Nanobody design against RNA polymerase subunit omega

The target is the omega subunit of DNA-directed RNA polymerase from Lentisphaera, possibly just one domain of it.

Target sequence: MENSYIANALEVIGDKNVLVNLAAKRASQINKGDHPLIDTPRDAHNRPLVLSTLEIALIEIAEGKVTFEHIEA

Starting nanobody (VHH): QVQLQESGGGLVQAGGSLRLSCAVSGSTSGIDTMDWYRQAPGKQRELVASLDSDGRTDYADSVKGRFTITRDNAKNTVYLQMNSLKPEDTAVYYCHALRRPRDVKGLRLHYWGQGTQVTVSS

Predicted complex (target, then binder):
């Protein structure tokens, strides 16, 4: 997994435990068929990157497209 | 899956009016709010108008009294009526939806349209 995906998402979320939980939940939704909120990123040769669902979720979080409302007491 | 498609942008003279449309397609279950944002060149994207599932609205101070957000549930379309337009209203306008999926408590998904250009000439 690219260290930049984790670092970028952590910069947005600010808490490693929240990030891990959020990314795992979102990756599970994508694995079950929910559509990703991002277009597939491309490399320098304009070829689509091959990303795991966890990597997709981290990018979604870093872009602000997936957030978490803390509503449990 | 939720998809948003804006339309109705264009060039208009100051003092004129435009109505933007945002067509919502796909599964709309769990959509909490529909919003309009705008972004002028070199500026941050800003919230313009918001409409929640109860019909409550909120507006940026700069547009209050001139802009109105409405919804047509039969057409799954959200509108932004823009009256008394000023050159300062020139921006790309984006439709935004917030969805809260039922299977993951607390999760919030943000959907954006492609944007529609509004240009107000003096």
């Amino acid at each position: 997994m690219e260290n930049s995906y984790i670092a970028n998402a952590l910069e947005v979320i600010g808490d490693k435990n929240v990030l891990v939980n959020l990314a795992a939940k979102r990756a599970s939704q994508i694995n079950k068929g929910d559509h990703p909120l991002i277009d597939t990123p491309r490399d320098a040769h304009n070829r689509p990157l091959v990303l795991s669902t966890l990597e997709i979720a981290l990018i979604e979080i870093a872009e602000g497209k997936v957030t978490f409302e803390h509503i449990e007491a | 899956q939720v998809q948003l498609q804006e339309s109705g942008g264009g060039l208009v003279q100051a003092g004129g009016s435009l109505r933007l449309s945002c067509a919502v397609s796909g599964s709309t279950s769990g959509i909490d709010t529909m919003d309009w944002y705008r972004q002028a060149p070199g500026k941050q994207r800003e919230l313009v108008a918001s409409l929640d599932s109860d019909g409550r609205t909120d507006y940026a101070d700069s547009v209050k009294g001139r802009f109105t957000i409405t919804r047509d549930n039969a057409k799954n379309t959200v509108y932004l009526q823009m009256n008394s337009l000023k050159p300062e209203d020139t921006a790309v306008y984006y439709c935004h939806a917030l969805r809260r999926p039922r299977d993951v408590k607390g999760l919030r998904l943000h959907y954006w349209g492609q944007g529609t250009q509004v240009t107000v000439s003096s």

Residues are numbered sequentially along each chain, not by an antibody scheme. The site on the target comprises a helical face (L22, K25, R26, Q29), a strand (V66, T67, F68) and loop residues (D34, H35, L37, G64, K65, E69, I71). The nanobody meets it mainly through CDR3, whose G106, R108 and H110 make backbone hydrogen bonds with target E69, T67 and K65, respectively.

All structures here, and all judgments of whether binding rises, falls or holds, are computed rather than measured. Each step mutates the parent, meaning the best nanobody up to that point.

Step 1. Our calculations indicate that G106->S + L109->F strongly disfavors complex formation. In the parent, G106 pairs with the backbone of target E69, and L109 nestles against target R26, L37 and V66. The variant cannot be placed reliably on the target. Serine may restrict a backbone shape that glycine allows, or the ring may crowd the leucine's site, but the two effects cannot be separated. The parent is kept.

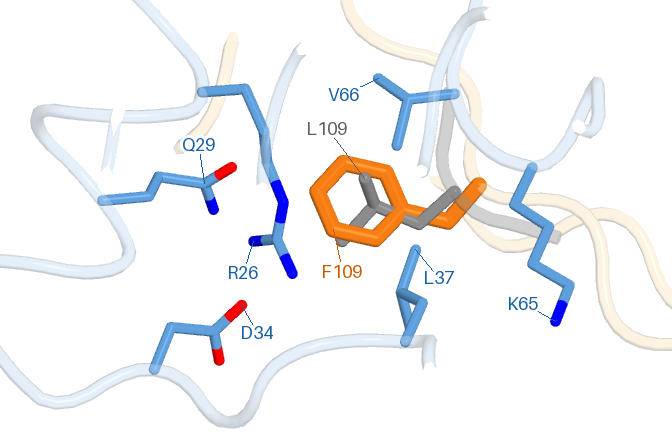
L109->F near target R26, L37 and V66, with the old side chain in gray, the new one in orange and target residues in blue. Only one of the repeated predictions is pictured each time, with dashes for its possible hydrogen bonds; the discussion ignores those that don't recur across predictions.

Step 2. L107->F: a worse binder, by prediction. This CDR3 leucine rests on target L22, whereas phenylalanine reaches target L22, K25, R26, Q29, V66 and F68. The longer list of contacts does not explain the loss, though a rigid ring may sit awkwardly between the helix and the strand. L107 stays.

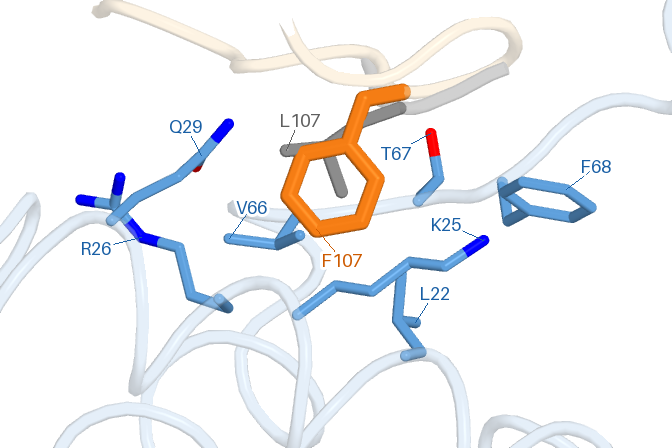
L107->F among target L22, K25, R26, Q29, V66 and F68.

Step 3. For K105->P, the computed verdict is stabilizing for binding. The CDR3 lysine only grazes target F68 and I71, and proline grazes F68 alone, so no new contact accounts for the gain. Proline limits backbone freedom and may help hold the loop in its bound shape, just ahead of the stretch that pairs with the target strand. P105 is carried forward.

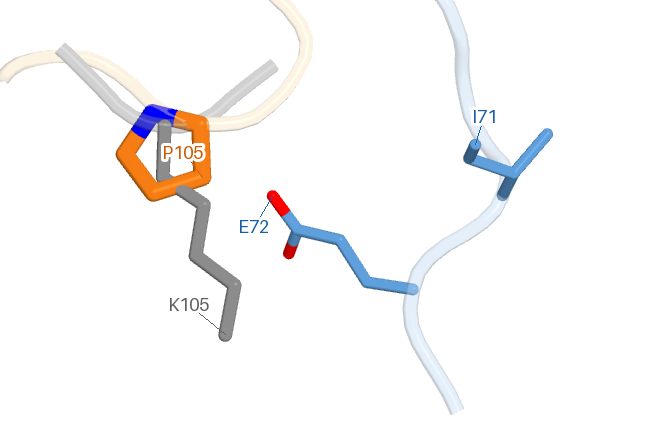
K105->P beside target I71 and E72.

Step 4. The R100->K + D103->E variant is expected to bind more strongly than the parent. Both mutations are in CDR3 and preserve charge. R100 forms a salt bridge with target E69 in the parent, while lysine finds no lasting partner. Glutamate keeps the aspartate's hydrogen bond to target Q29, using a side chain one carbon longer. These contacts offer no clear reason for the improvement, and this step cannot assign it to either mutation. Both are carried forward.

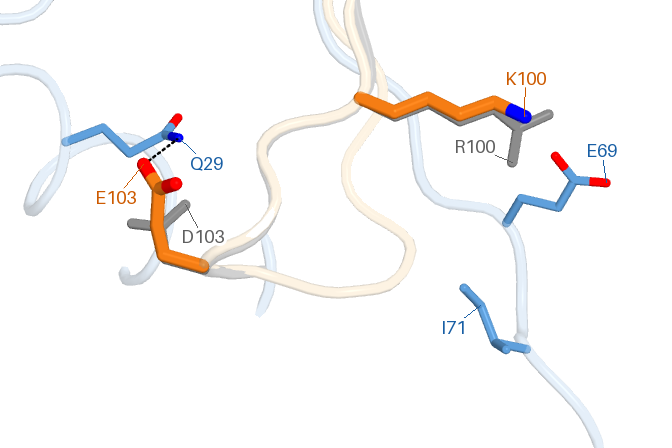
R100->K + D103->E with target Q29, E69 and I71.

Step 5. L109->W leaves the nanobody's predicted hold on the target much looser. Leucine fits against target R26, L37 and V66, but with tryptophan no dependable bound arrangement emerges. The likely reason is that the bulky indole does not fit the space, which lies right beside the backbone pairing. L109 stays.

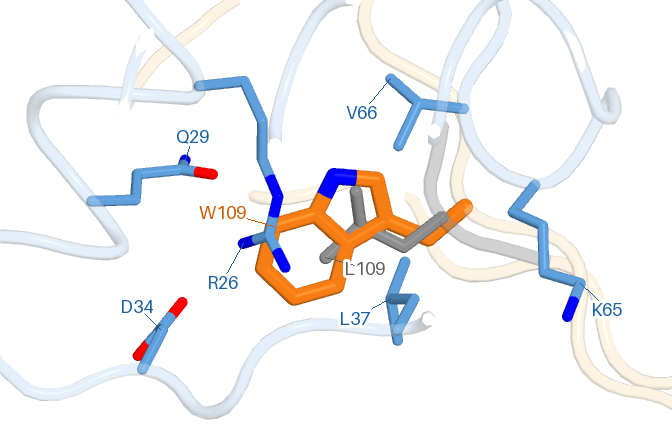
L109->W near target R26, L37 and V66.

Step 6. The calculations find L107->I roughly neutral toward complex formation. In this parent, L107 only brushes target L22, Q29, V66, T67 and F68. Isoleucine sits more firmly against target L22, R26 and V66, but the hydrogen bond from nanobody E103 to target Q29 disappears. The gain and the loss may cancel, and the parent is kept.

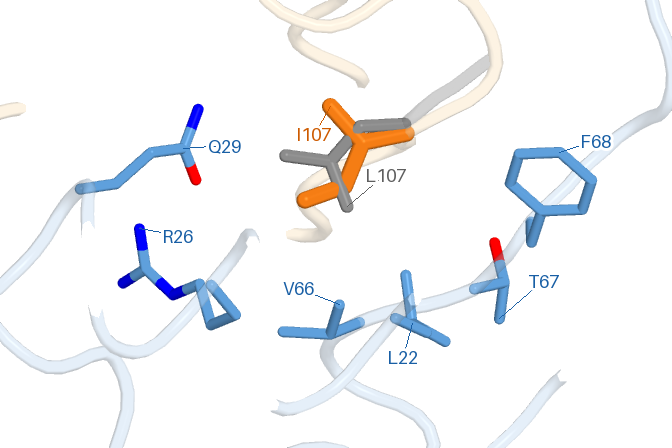
L107->I among target L22, R26, Q29 and V66.

Step 7. R99->S + V104->A: a far worse binder in the model. In CDR3, R99 loses its salt bridge with target D34, and serine makes no persistent contact in its place. V104 lies against target K25, which the smaller alanine scarcely reaches. Nanobody L107 gains contact with target V66, evidently too little to compensate. Either the lost charge pair or the lost nonpolar contact could be responsible, or both. The parent is kept.

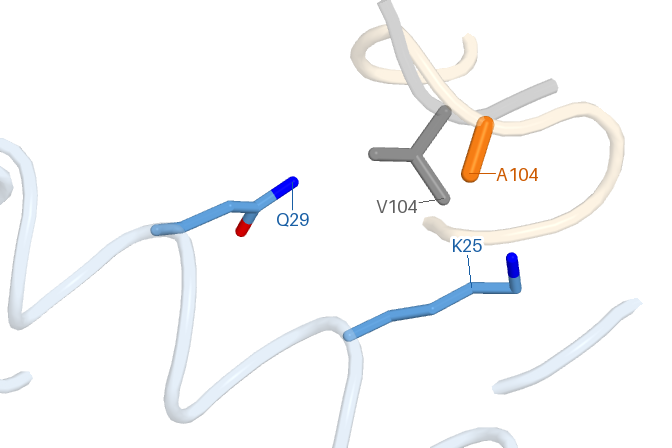
V104->A beside target K25 and Q29.

Step 8. For Y111->N, the predicted verdict is about neutral for binding. The tyrosine, at the end of CDR3, leans on target L37, and asparagine makes only slight contact there. Elsewhere, nanobody Q1 gains a backbone hydrogen bond to target H35, while nanobody R99 comes close to the like-charged target R26. The ring seems dispensable, although these shifts could mask a small contribution. Y111 stays.

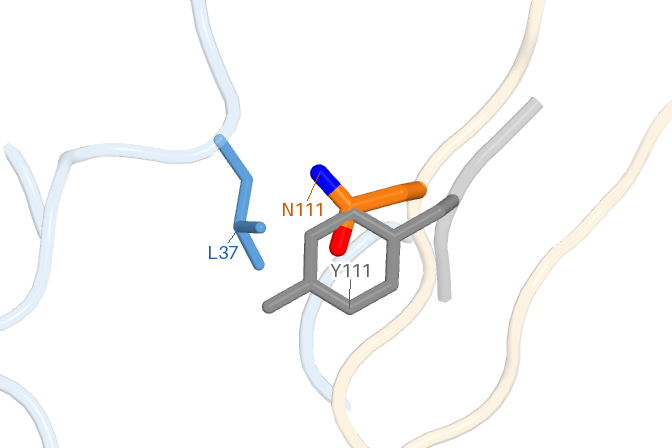
Y111->N beside target L37.

Step 9. The V104->T + L107->S variant is expected to bind far more weakly than the parent. V104 covers part of target K25, and L107 lightly contacts the helix and strand around target L22 and V66. With hydroxyl groups at both positions, the model settles on no trustworthy complex. Nonpolar surface probably matters along this part of CDR3, though neither mutation is tested alone. The parent is kept.

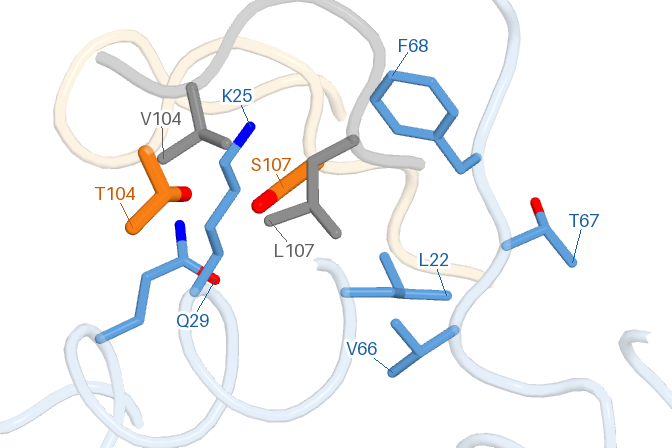
V104->T + L107->S laid onto the parent's pose, near target L22, K25, Q29 and V66.

Step 10. L109->R + H110->I greatly loosens the modelled hold on the target. In the parent, L109 occupies the site formed by target R26, L37 and V66. Its CDR3 neighbor H110 pairs with the backbone of target K65, lies against K65 and T67, and hydrogen-bonds to T67. The variant has no reliable docked position. Arginine would bring a positive charge next to target R26, and isoleucine has no polar side chain to offer T67, so either could contribute. The parent is kept.

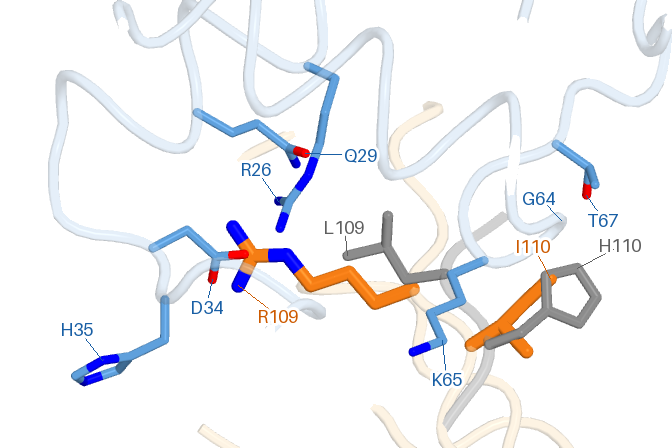
L109->R + H110->I laid onto the parent's pose, near target R26, K65 and T67.

Step 11. Our calculations indicate that L107->M favors complex formation. Where leucine makes only glancing contacts, methionine settles along the target helix against L22, K25, R26 and Q29. Nanobody framework residue W112 also gains contact with target K65, while nanobody R108 stops resting on target T67. Phenylalanine reached the same helix residues in an earlier parent and fared worse, so the advantage probably lies in a slender, flexible chain that adapts to the surface. M107 is carried forward.

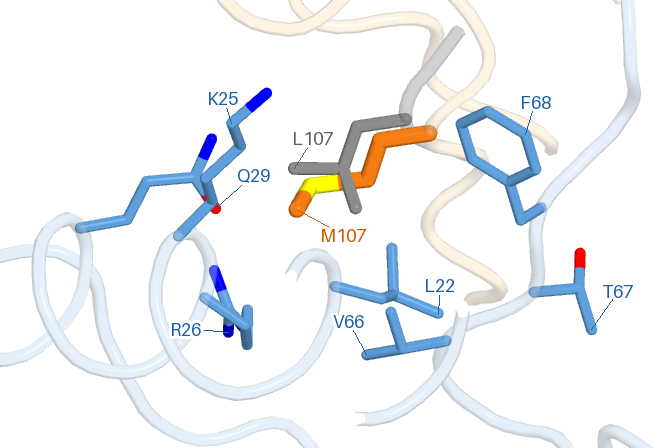
L107->M among target L22, K25, R26 and Q29.

Step 12. L109->G: a predicted worse binder. Removing the side chain gives up the snug fit against target R26, L37 and V66, leaving only faint contact with target L37 and K65. A complex is still modelled, unlike with tryptophan. Together the two results suggest that this site needs filling but tolerates a gap better than excess bulk. L109 stays.

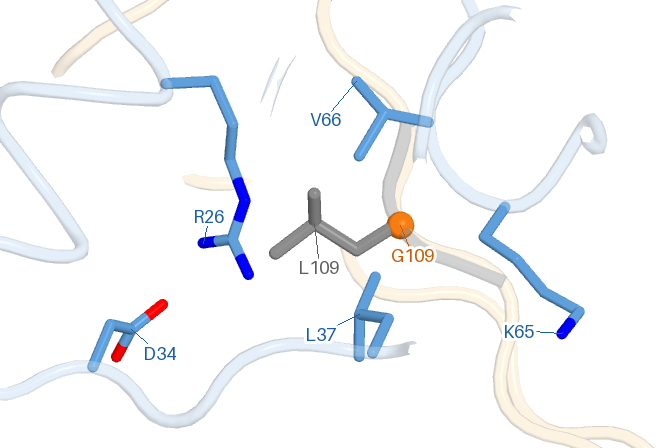
L109->G near target R26, L37, K65 and V66.

Step 13. For E103->D, the computed verdict is essentially neutral for binding. This restores the starting residue, and both acids hydrogen-bond to target Q29, so side-chain length appears to matter little. The result hints that R100->K supplied the gain in step 4, although the parent has since changed at position 107. E103 stays.

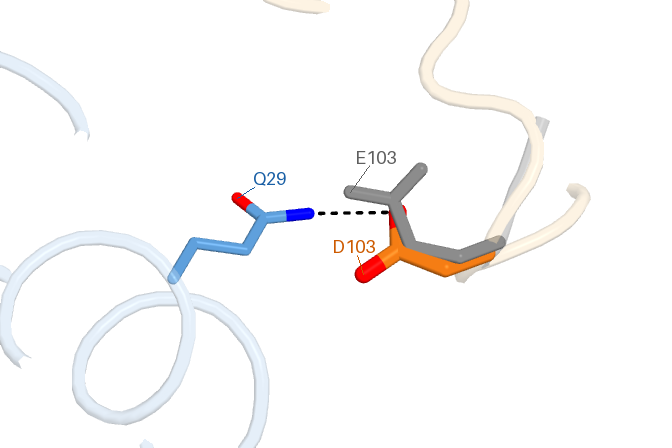
E103->D beside target Q29.

Step 14. The D52->S variant is expected to bind on par with the parent. This position is in CDR2, and neither aspartate nor serine makes sustained contact with the target. Removing a charge away from the interface plausibly has little effect. D52 stays.

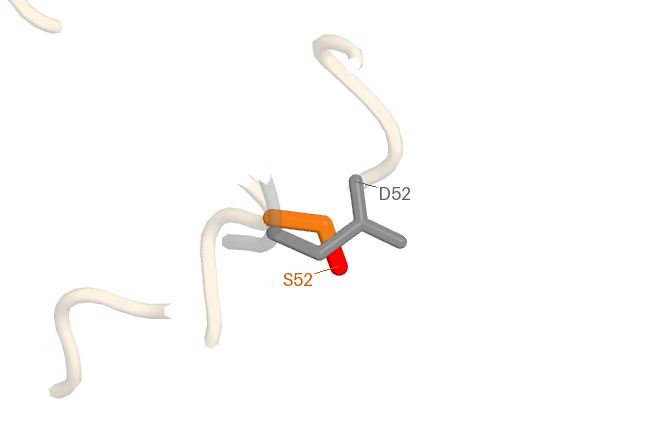
D52->S, with no target residue close enough to be drawn.

Step 15. Y111->R leaves the predicted hold on the target about as it was. Arginine keeps the tyrosine's contact with target L37 and adds a hydrogen bond to the backbone of target P36, but nanobody W112 loses contact with target K65. As with asparagine, a very different side chain is accepted without a net gain. Y111 stays.

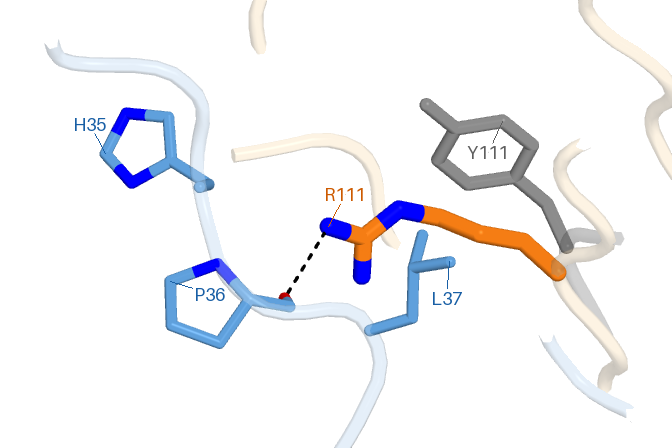
Y111->R beside target H35, P36 and L37.

Step 16. The calculations indicate that H110->S disfavors complex formation. Serine retains the backbone hydrogen bond and the contact with target K65, but loses both of the histidine's interactions with target T67, the hydrogen bond and the close fit. The effects spread: nanobody R99 loses its salt bridge with target D34, nanobody E103 approaches that same acidic residue, and nanobody W112 leaves target K65. The histidine side chain may therefore help position the whole loop. H110 stays.

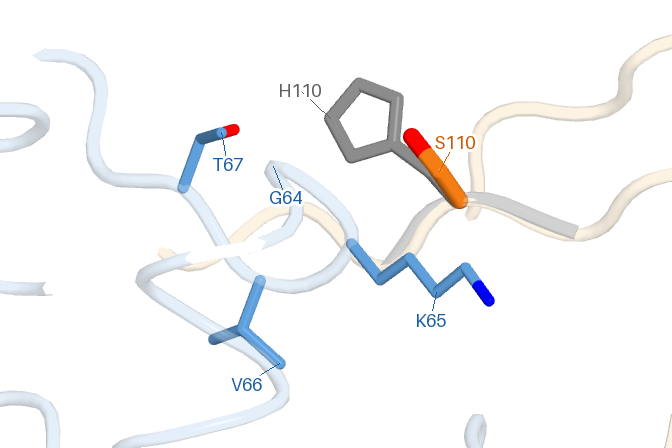
H110->S near target G64, K65, V66 and T67.

The best design overall is the one from step 11, carrying R100->K + D103->E + K105->P + L107->M. It is predicted to bind far better than the starting nanobody, and its interface is modelled with confidence.

Final nanobody: QVQLQESGGGLVQAGGSLRLSCAVSGSTSGIDTMDWYRQAPGKQRELVASLDSDGRTDYADSVKGRFTITRDNAKNTVYLQMNSLKPEDTAVYYCHALRKPREVPGMRLHYWGQGTQVTVSS

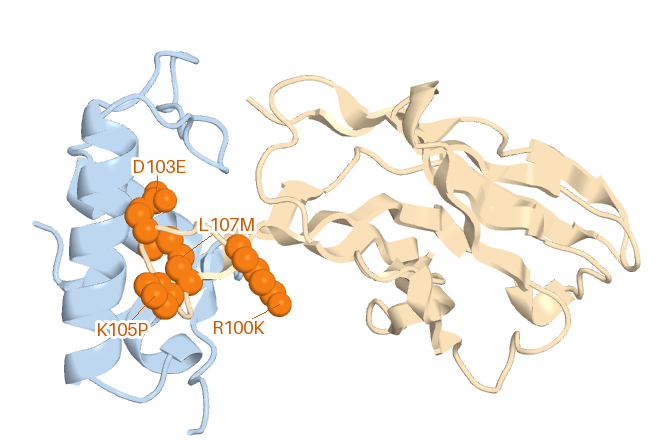
The whole final complex, with the target in pale blue, the nanobody in pale orange and the side chains that differ from the start as orange spheres.

For this target, the predictions favor a CDR3 that pairs its backbone with target E69, T67 and K65 through positions 106, 108 and 110, with R108 also forming a salt bridge to E69. They favor a medium-sized aliphatic residue, leucine, at 109 against target R26, L37 and V66, and flexible methionine at 107 along the target helix. Histidine is preferred to serine at 110, where it engages target T67, and proline to lysine at 105. Either acid at 103 serves target Q29. R99 opposite target D34 and V104 against target K25 are worth keeping, although the evidence comes from paired mutations. Positions 111 and 52 accept the substitutions tried.

The predictions argue against tryptophan or glycine at 109, phenylalanine at 107, and making 104 and 107 polar together. Phenylalanine or arginine at 109 and serine at 106 also look risky, though each is seen only alongside another mutation. In these models, a side chain's fit appears to count for more than how many target residues it touches.